# Reshaping a minibinder against a bacterial nuclear transport factor 2 family protein

The surface this binder covers spans a helix, the loop that follows it and several strands of the target, a bacterial nuclear transport factor 2 family protein. Aromatic and aliphatic side chains lie there among arginines, glutamates and a lysine.

Target sequence: MDLRELEAIKRLKYQYLRCLDQKRWEEIATCFTEDATCSYSGGRYAFSGRAAIVDFLRKAMGAPSFHSSHRVHHPEIDFTSPTSAVGVWALEDVVIETRAQITIRGAAWYRDEYVKQDGVWRIRSTGYERTYEEHESRKDRPGLRLTASAWEKVD

Starting minibinder, 90 residues: SEKRQEILDDKNYPYFPIFLAEQLAEEQVDDEEVRARLLARAEELKAEVDALIPSDDDDNDEEPEELGRQAEAIAEKVEALVAEAIRNRQ

Every structure and binding outcome described here is computed, not measured. Each candidate makes one or more swaps in the best design so far and is compared with it.

## Candidate 1: N12A/F16E

Both swaps are in the binder's first helix. N12 rests against target K59, while F16 sits among target F66, V95, E97, I102 and I104.

The modelled interface deteriorates sharply, and the starting design stays. No reliable bound arrangement emerges, so new contacts cannot be read. Burying a charged glutamate in a largely hydrophobic patch beside E97 is probably costly, although N12A may contribute.

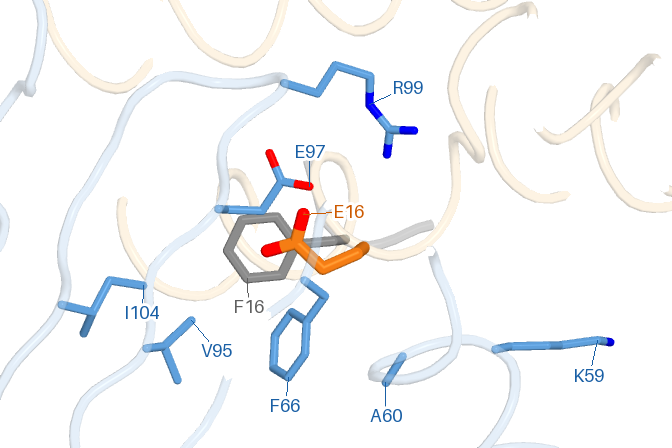
F16E near target F66, V95, E97 and I104, with the old side chain gray, the new one orange and target residues blue. Dashes in these pictures mark polar contacts in a single prediction; the text counts only contacts that most of the models share.

## Candidate 2: Y15F

Binder Y15, in the first helix, lies against target K59. The swap removes only its hydroxyl.

This is a poorer predicted binder and is dropped. F15 still touches K59, so the contacts do not explain the loss. The hydroxyl may suit the polar surroundings of the lysine.

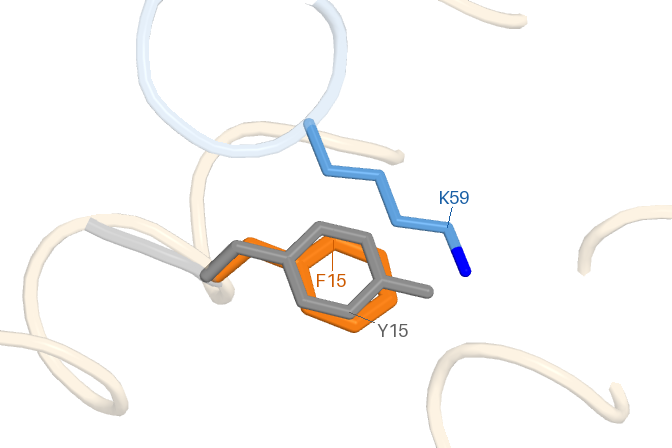
Y15F beside target K59.

## Candidate 3: F16W/E27K

Binder F16 occupies the patch around target F66, and E27, farther along the helix, forms a salt bridge with target R44.

The pair underperforms badly in silico and is discarded. W16 reaches target A60 but loses V95, and K27 pairs with target E133 instead of R44. Binder Q23 gives up its hydrogen bond to E133, and binder D9 its salt bridge to target R58. Either the bulkier ring or the reversed charge could be unsettling the helix's fit.

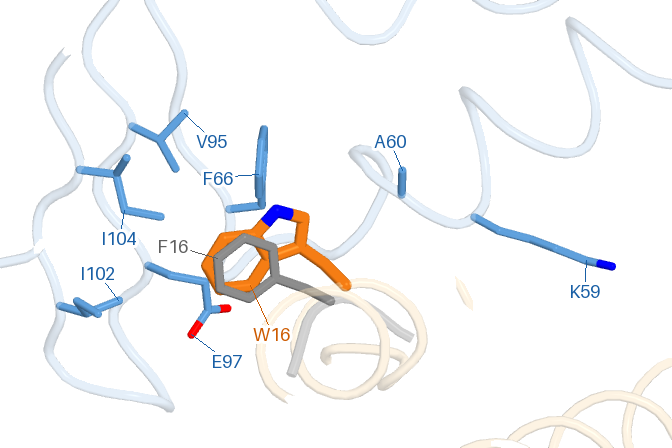
F16W among target A60, F66, V95, E97, I102 and I104.

## Candidate 4: I53Q

I53 lies in a binder loop and makes no lasting contact with the target.

The swap is predicted to boost binding and is carried forward. Q53 also stays off the target, while binder Q5 now touches target R58 and binder N12 leaves target K59. These changes offer no clear explanation, though a polar side chain may suit the loop better.

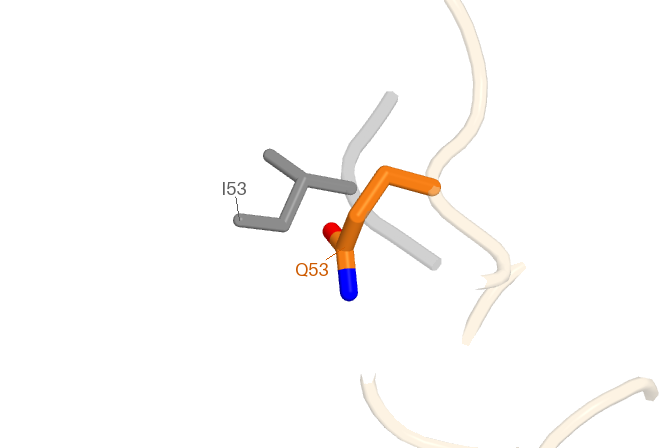
I53Q, with no target residue near enough to draw.

## Candidate 5: P64F

Binder P64, in the third helix, has no regular partner on the target.

Predicted binding is about unchanged, so the I53Q design remains the best so far. F64 finds no partner either. Binder Q5 and D9 lose target R58, and D9 meets the target's own P64, which suggests that the R58 salt bridge is dispensable.

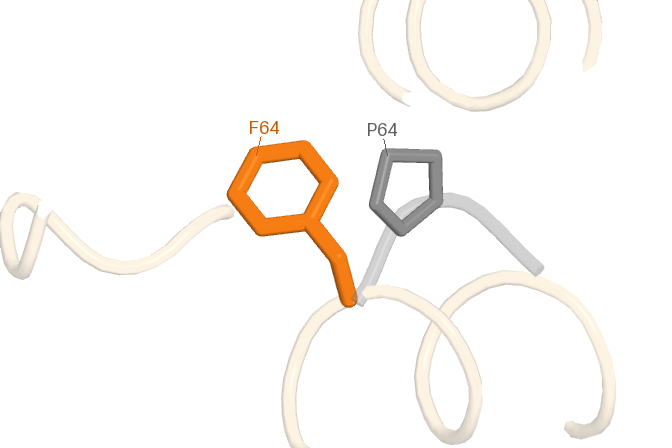
Binder swap P64F, with no target residue in drawing range.

## Candidate 6: F16T

A small, polar threonine replaces the binder ring that lies among target F66, V95, I102 and I104.

The predicted loss is large, and F16 stays. The binder shifts: T16 hydrogen-bonds to the backbone of target K59 and A60 and touches F66, while binder L24 meets target I102 and H135. The new hydrogen bonds apparently cannot make up for a ring that fills the patch.

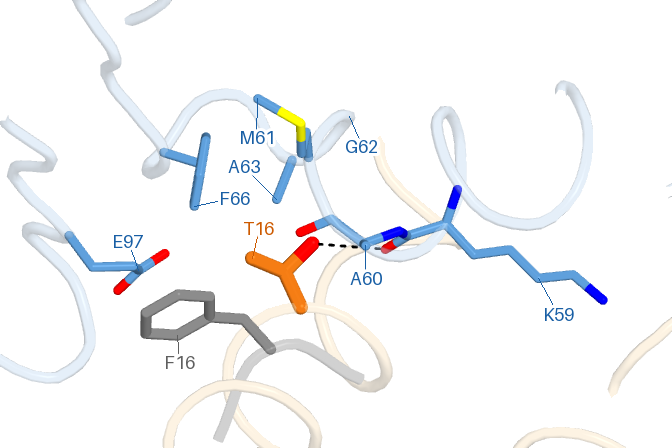
F16T near target K59, A60 and F66.

## Candidate 7: D9A/E22Y

In the first helix, binder D9 pairs with target R58 and touches G62. Binder E22 hydrogen-bonds to target Y45.

The modelled interface deteriorates, and neither swap is kept. A9 only grazes target A63 and P64, and Y22 has no stable contact. Since losing the R58 bridge is tolerated in candidate 5, the missing Y45 hydrogen bond is a plausible cause, but the swaps are not tested apart.

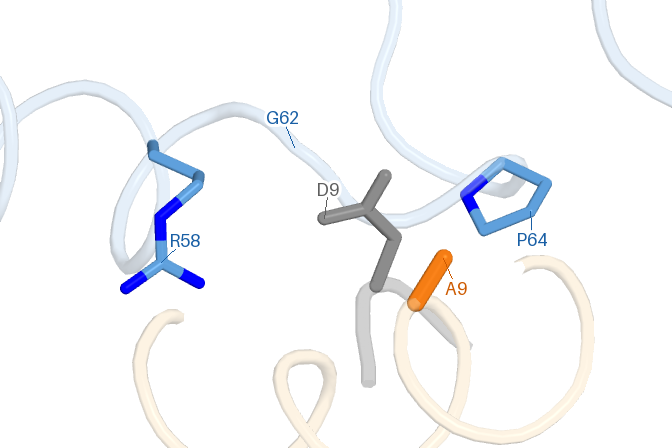
D9A near target R58, G62 and P64.

## Candidate 8: E26R

Binder E26, in the first helix, lies against target R44. Arginine reverses its charge.

This swap is predicted to diminish binding and is set aside. R26 merely brushes target Y45, and binder Q23 also loses touch with R44. Repulsion between the arginines is the likely reason.

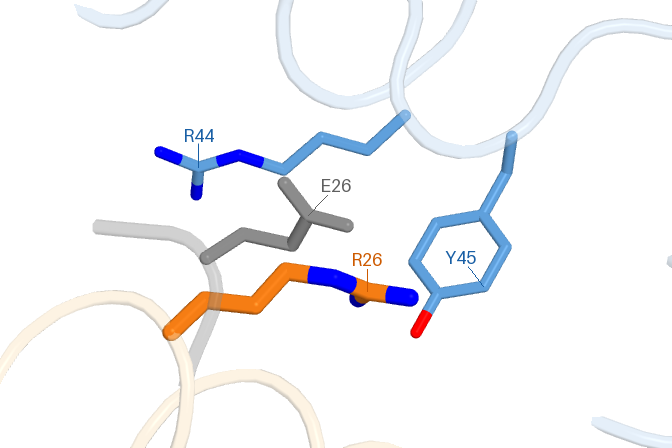
E26R beside target R44 and Y45.

## Candidate 9: Y15D

Aspartate replaces the binder tyrosine that rests on target K59.

The result is a far poorer predicted binder, so Y15 stays. The binder can no longer be placed with confidence. Although aspartate could in principle pair with lysine, this position seems to need a broad ring against the lysine's carbon chain, which fits the smaller loss with phenylalanine.

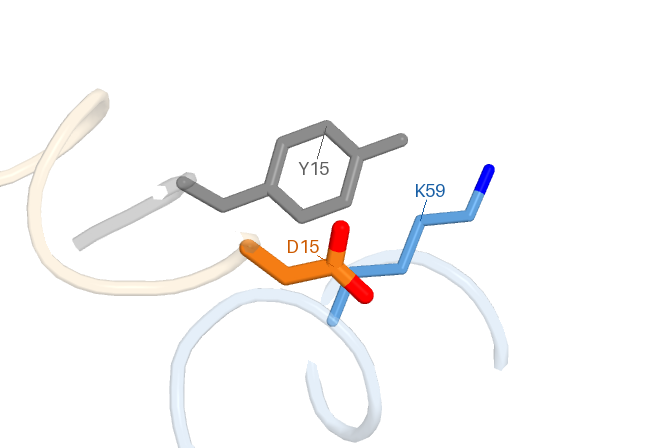
Y15D beside target K59.

## Candidate 10: D9W/D50E

Binder D9 contacts target R58 and G62, and D50, in the second helix, forms a salt bridge with target K59.

Together the swaps bring a predicted loss and are dropped. W9 lies on target G62 and P64 without the R58 bridge, while E50 keeps the K59 bridge. Tryptophan may be too bulky here, or the longer acid may pair less comfortably; the two effects cannot be separated.

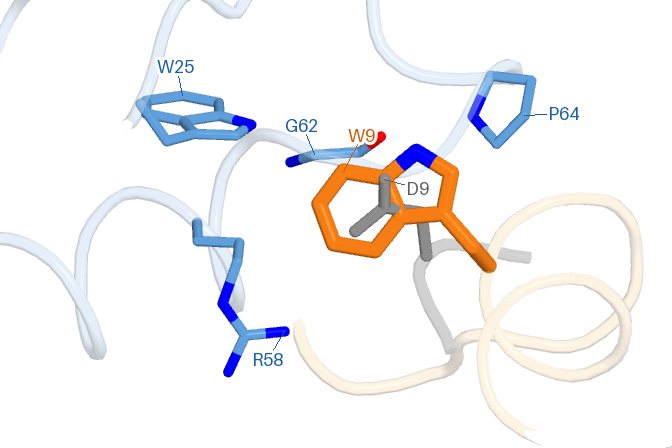
D9W near target R58, G62 and P64.

## Candidate 11: E72P

From the third helix, binder E72 forms a salt bridge with target R99.

The candidate underperforms in silico and is not kept. P72 does not engage the target, but binder D10 takes over the bridge to R99, and binder Q5 and D9 leave target R58. Because R99 still has a partner, the cost may come from proline, which lacks the backbone NH that a helix uses for hydrogen bonding.

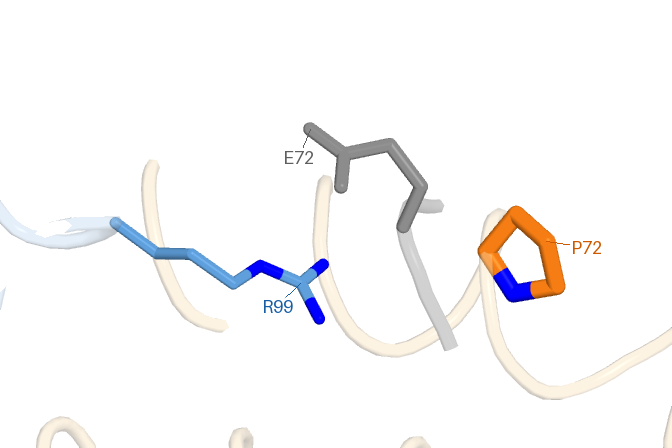
E72P near target R99.

## Candidate 12: L20I

Binder L20, in the first helix, touches target H135. Isoleucine moves the side chain's branch closer to the backbone.

The modelled interface holds roughly level, and L20 is retained. I20 touches target I104 as well as H135, while binder Q23 loses target R44. Either aliphatic shape seems acceptable.

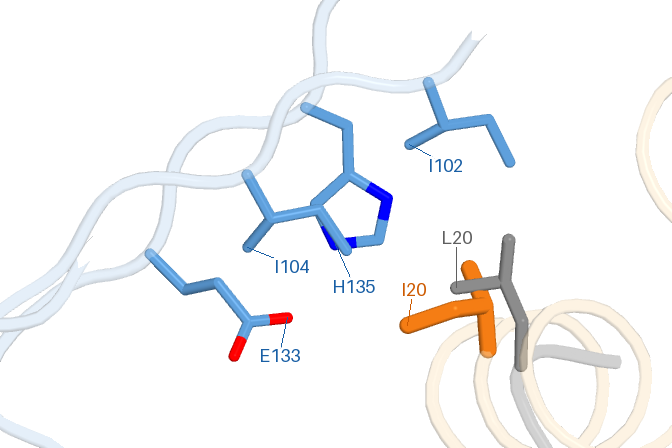
L20I near target I102, I104, E133 and H135.

## Candidate 13: F19M/E72M

Binder F19, in the first helix, nestles against target Y45, F56 and A60, and its backbone hydrogen-bonds to Y45. Binder E72 pairs with target R99.

There is no clear predicted gain or loss, and the pair is not adopted. M19 preserves those F19 contacts, suggesting that a flexible hydrophobic chain can stand in for the ring. M72 lets go of R99, and binder D10 again steps in. This supports blaming proline itself in candidate 11, although the two swaps here could offset each other.

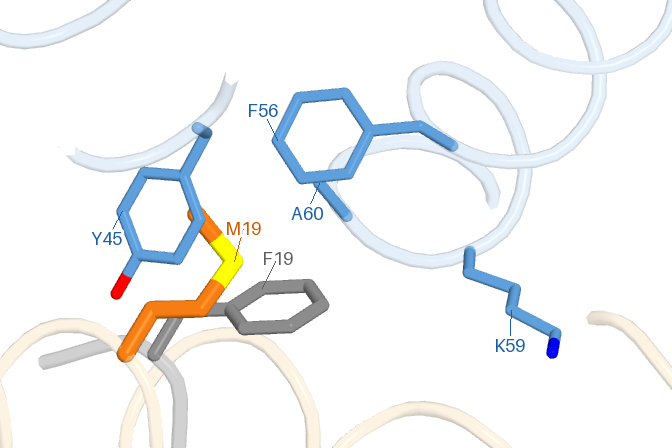
F19M among target Y45, F56, K59 and A60.

## Candidate 14: F16Y/E26R

Binder F16, in the patch around target F66, gains a hydroxyl. Binder E26, against target R44, becomes positive.

Predicted binding diminishes steeply, and both swaps are rejected. Y16 keeps most of the patch but loses target I102, and R26 sits close to the like charge of R44. The loss exceeds that of E26R alone, so the hydroxyl probably adds a penalty in these hydrophobic surroundings.

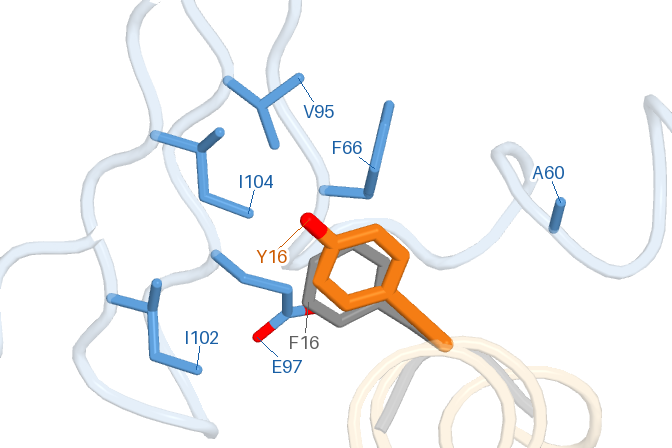
F16Y among target F66, V95, E97, I102 and I104.

## Candidate 15: P14A/P17V

Both prolines sit in the binder's first helix, and neither consistently touches the target.

The modelled interface improves, and both swaps join I53Q. A14 and V17 make no lasting target contact either, but their neighbours rearrange. Binder D10 pairs with target R99, binder N12 meets target A63, and binder D9 trades target R58 for P64. Binder Q5 also leaves R58, and F16 loses target V95. Removing prolines plausibly allows a more regular helix, though neither swap can be credited alone.

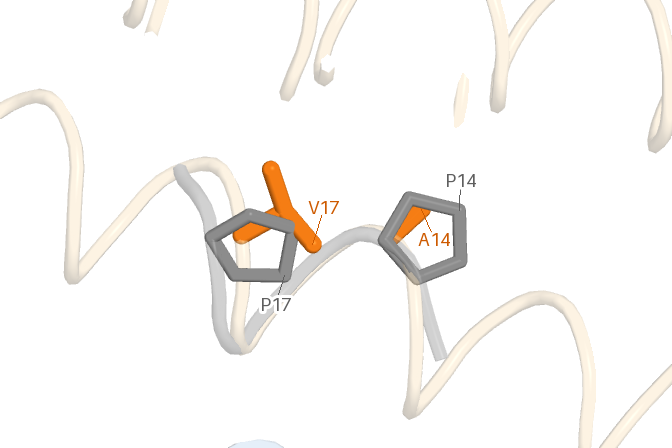
P14A/P17V, with no target residue close enough to show.

## Candidate 16: D9N

Binder D9 now rests on target P64. Asparagine has a similar size but no charge.

The candidate performs about equally in silico, so D9 stays. N9 touches P64 too, suggesting that this contact does not depend on charge.

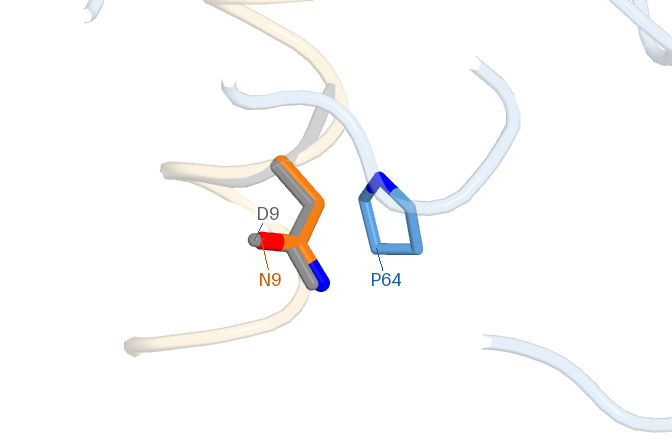
D9N beside target P64.

## The final design

The overall best carries P14A/P17V/I53Q. It is a far better predicted binder than the starting design, with a confidently modelled interface.

Final sequence: SEKRQEILDDKNYAYFVIFLAEQLAEEQVDDEEVRARLLARAEELKAEVDALQPSDDDDNDEEPEELGRQAEAIAEKVEALVAEAIRNRQ

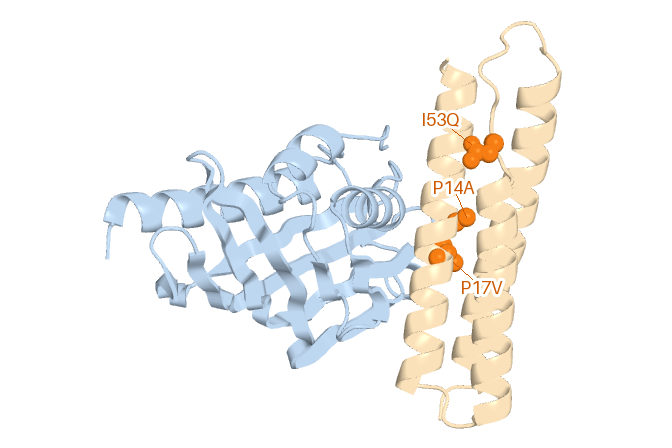
The final complex, with the target pale blue, the binder pale orange and the side chains changed by P14A/P17V/I53Q as orange spheres.

## What this target wants from a binder

The predictions favor an interface carried by the binder's first helix. Position 16 calls for phenylalanine against target F66, E97 and I102: every candidate replacing it fares much worse, although only threonine is tested alone. Position 15 prefers tyrosine against target K59. Positions 19 and 20 appear more tolerant of other hydrophobic side chains.

Around this core, the models favor glutamate at binder position 26 facing target R44 and an acidic partner, D10 or E72, for target R99. They also retain hydrogen bonds from binder E22 and Q23 to target Y45 and E133, respectively. A small polar residue suffices at position 9.

The predictions argue against added polarity or bulk at position 16, losing the ring at 15, a positive charge facing target R44, and proline at 72. The predicted gains come from residues without lasting target contacts: a polar side chain at loop position 53 and a first helix freed of its prolines at 14 and 17.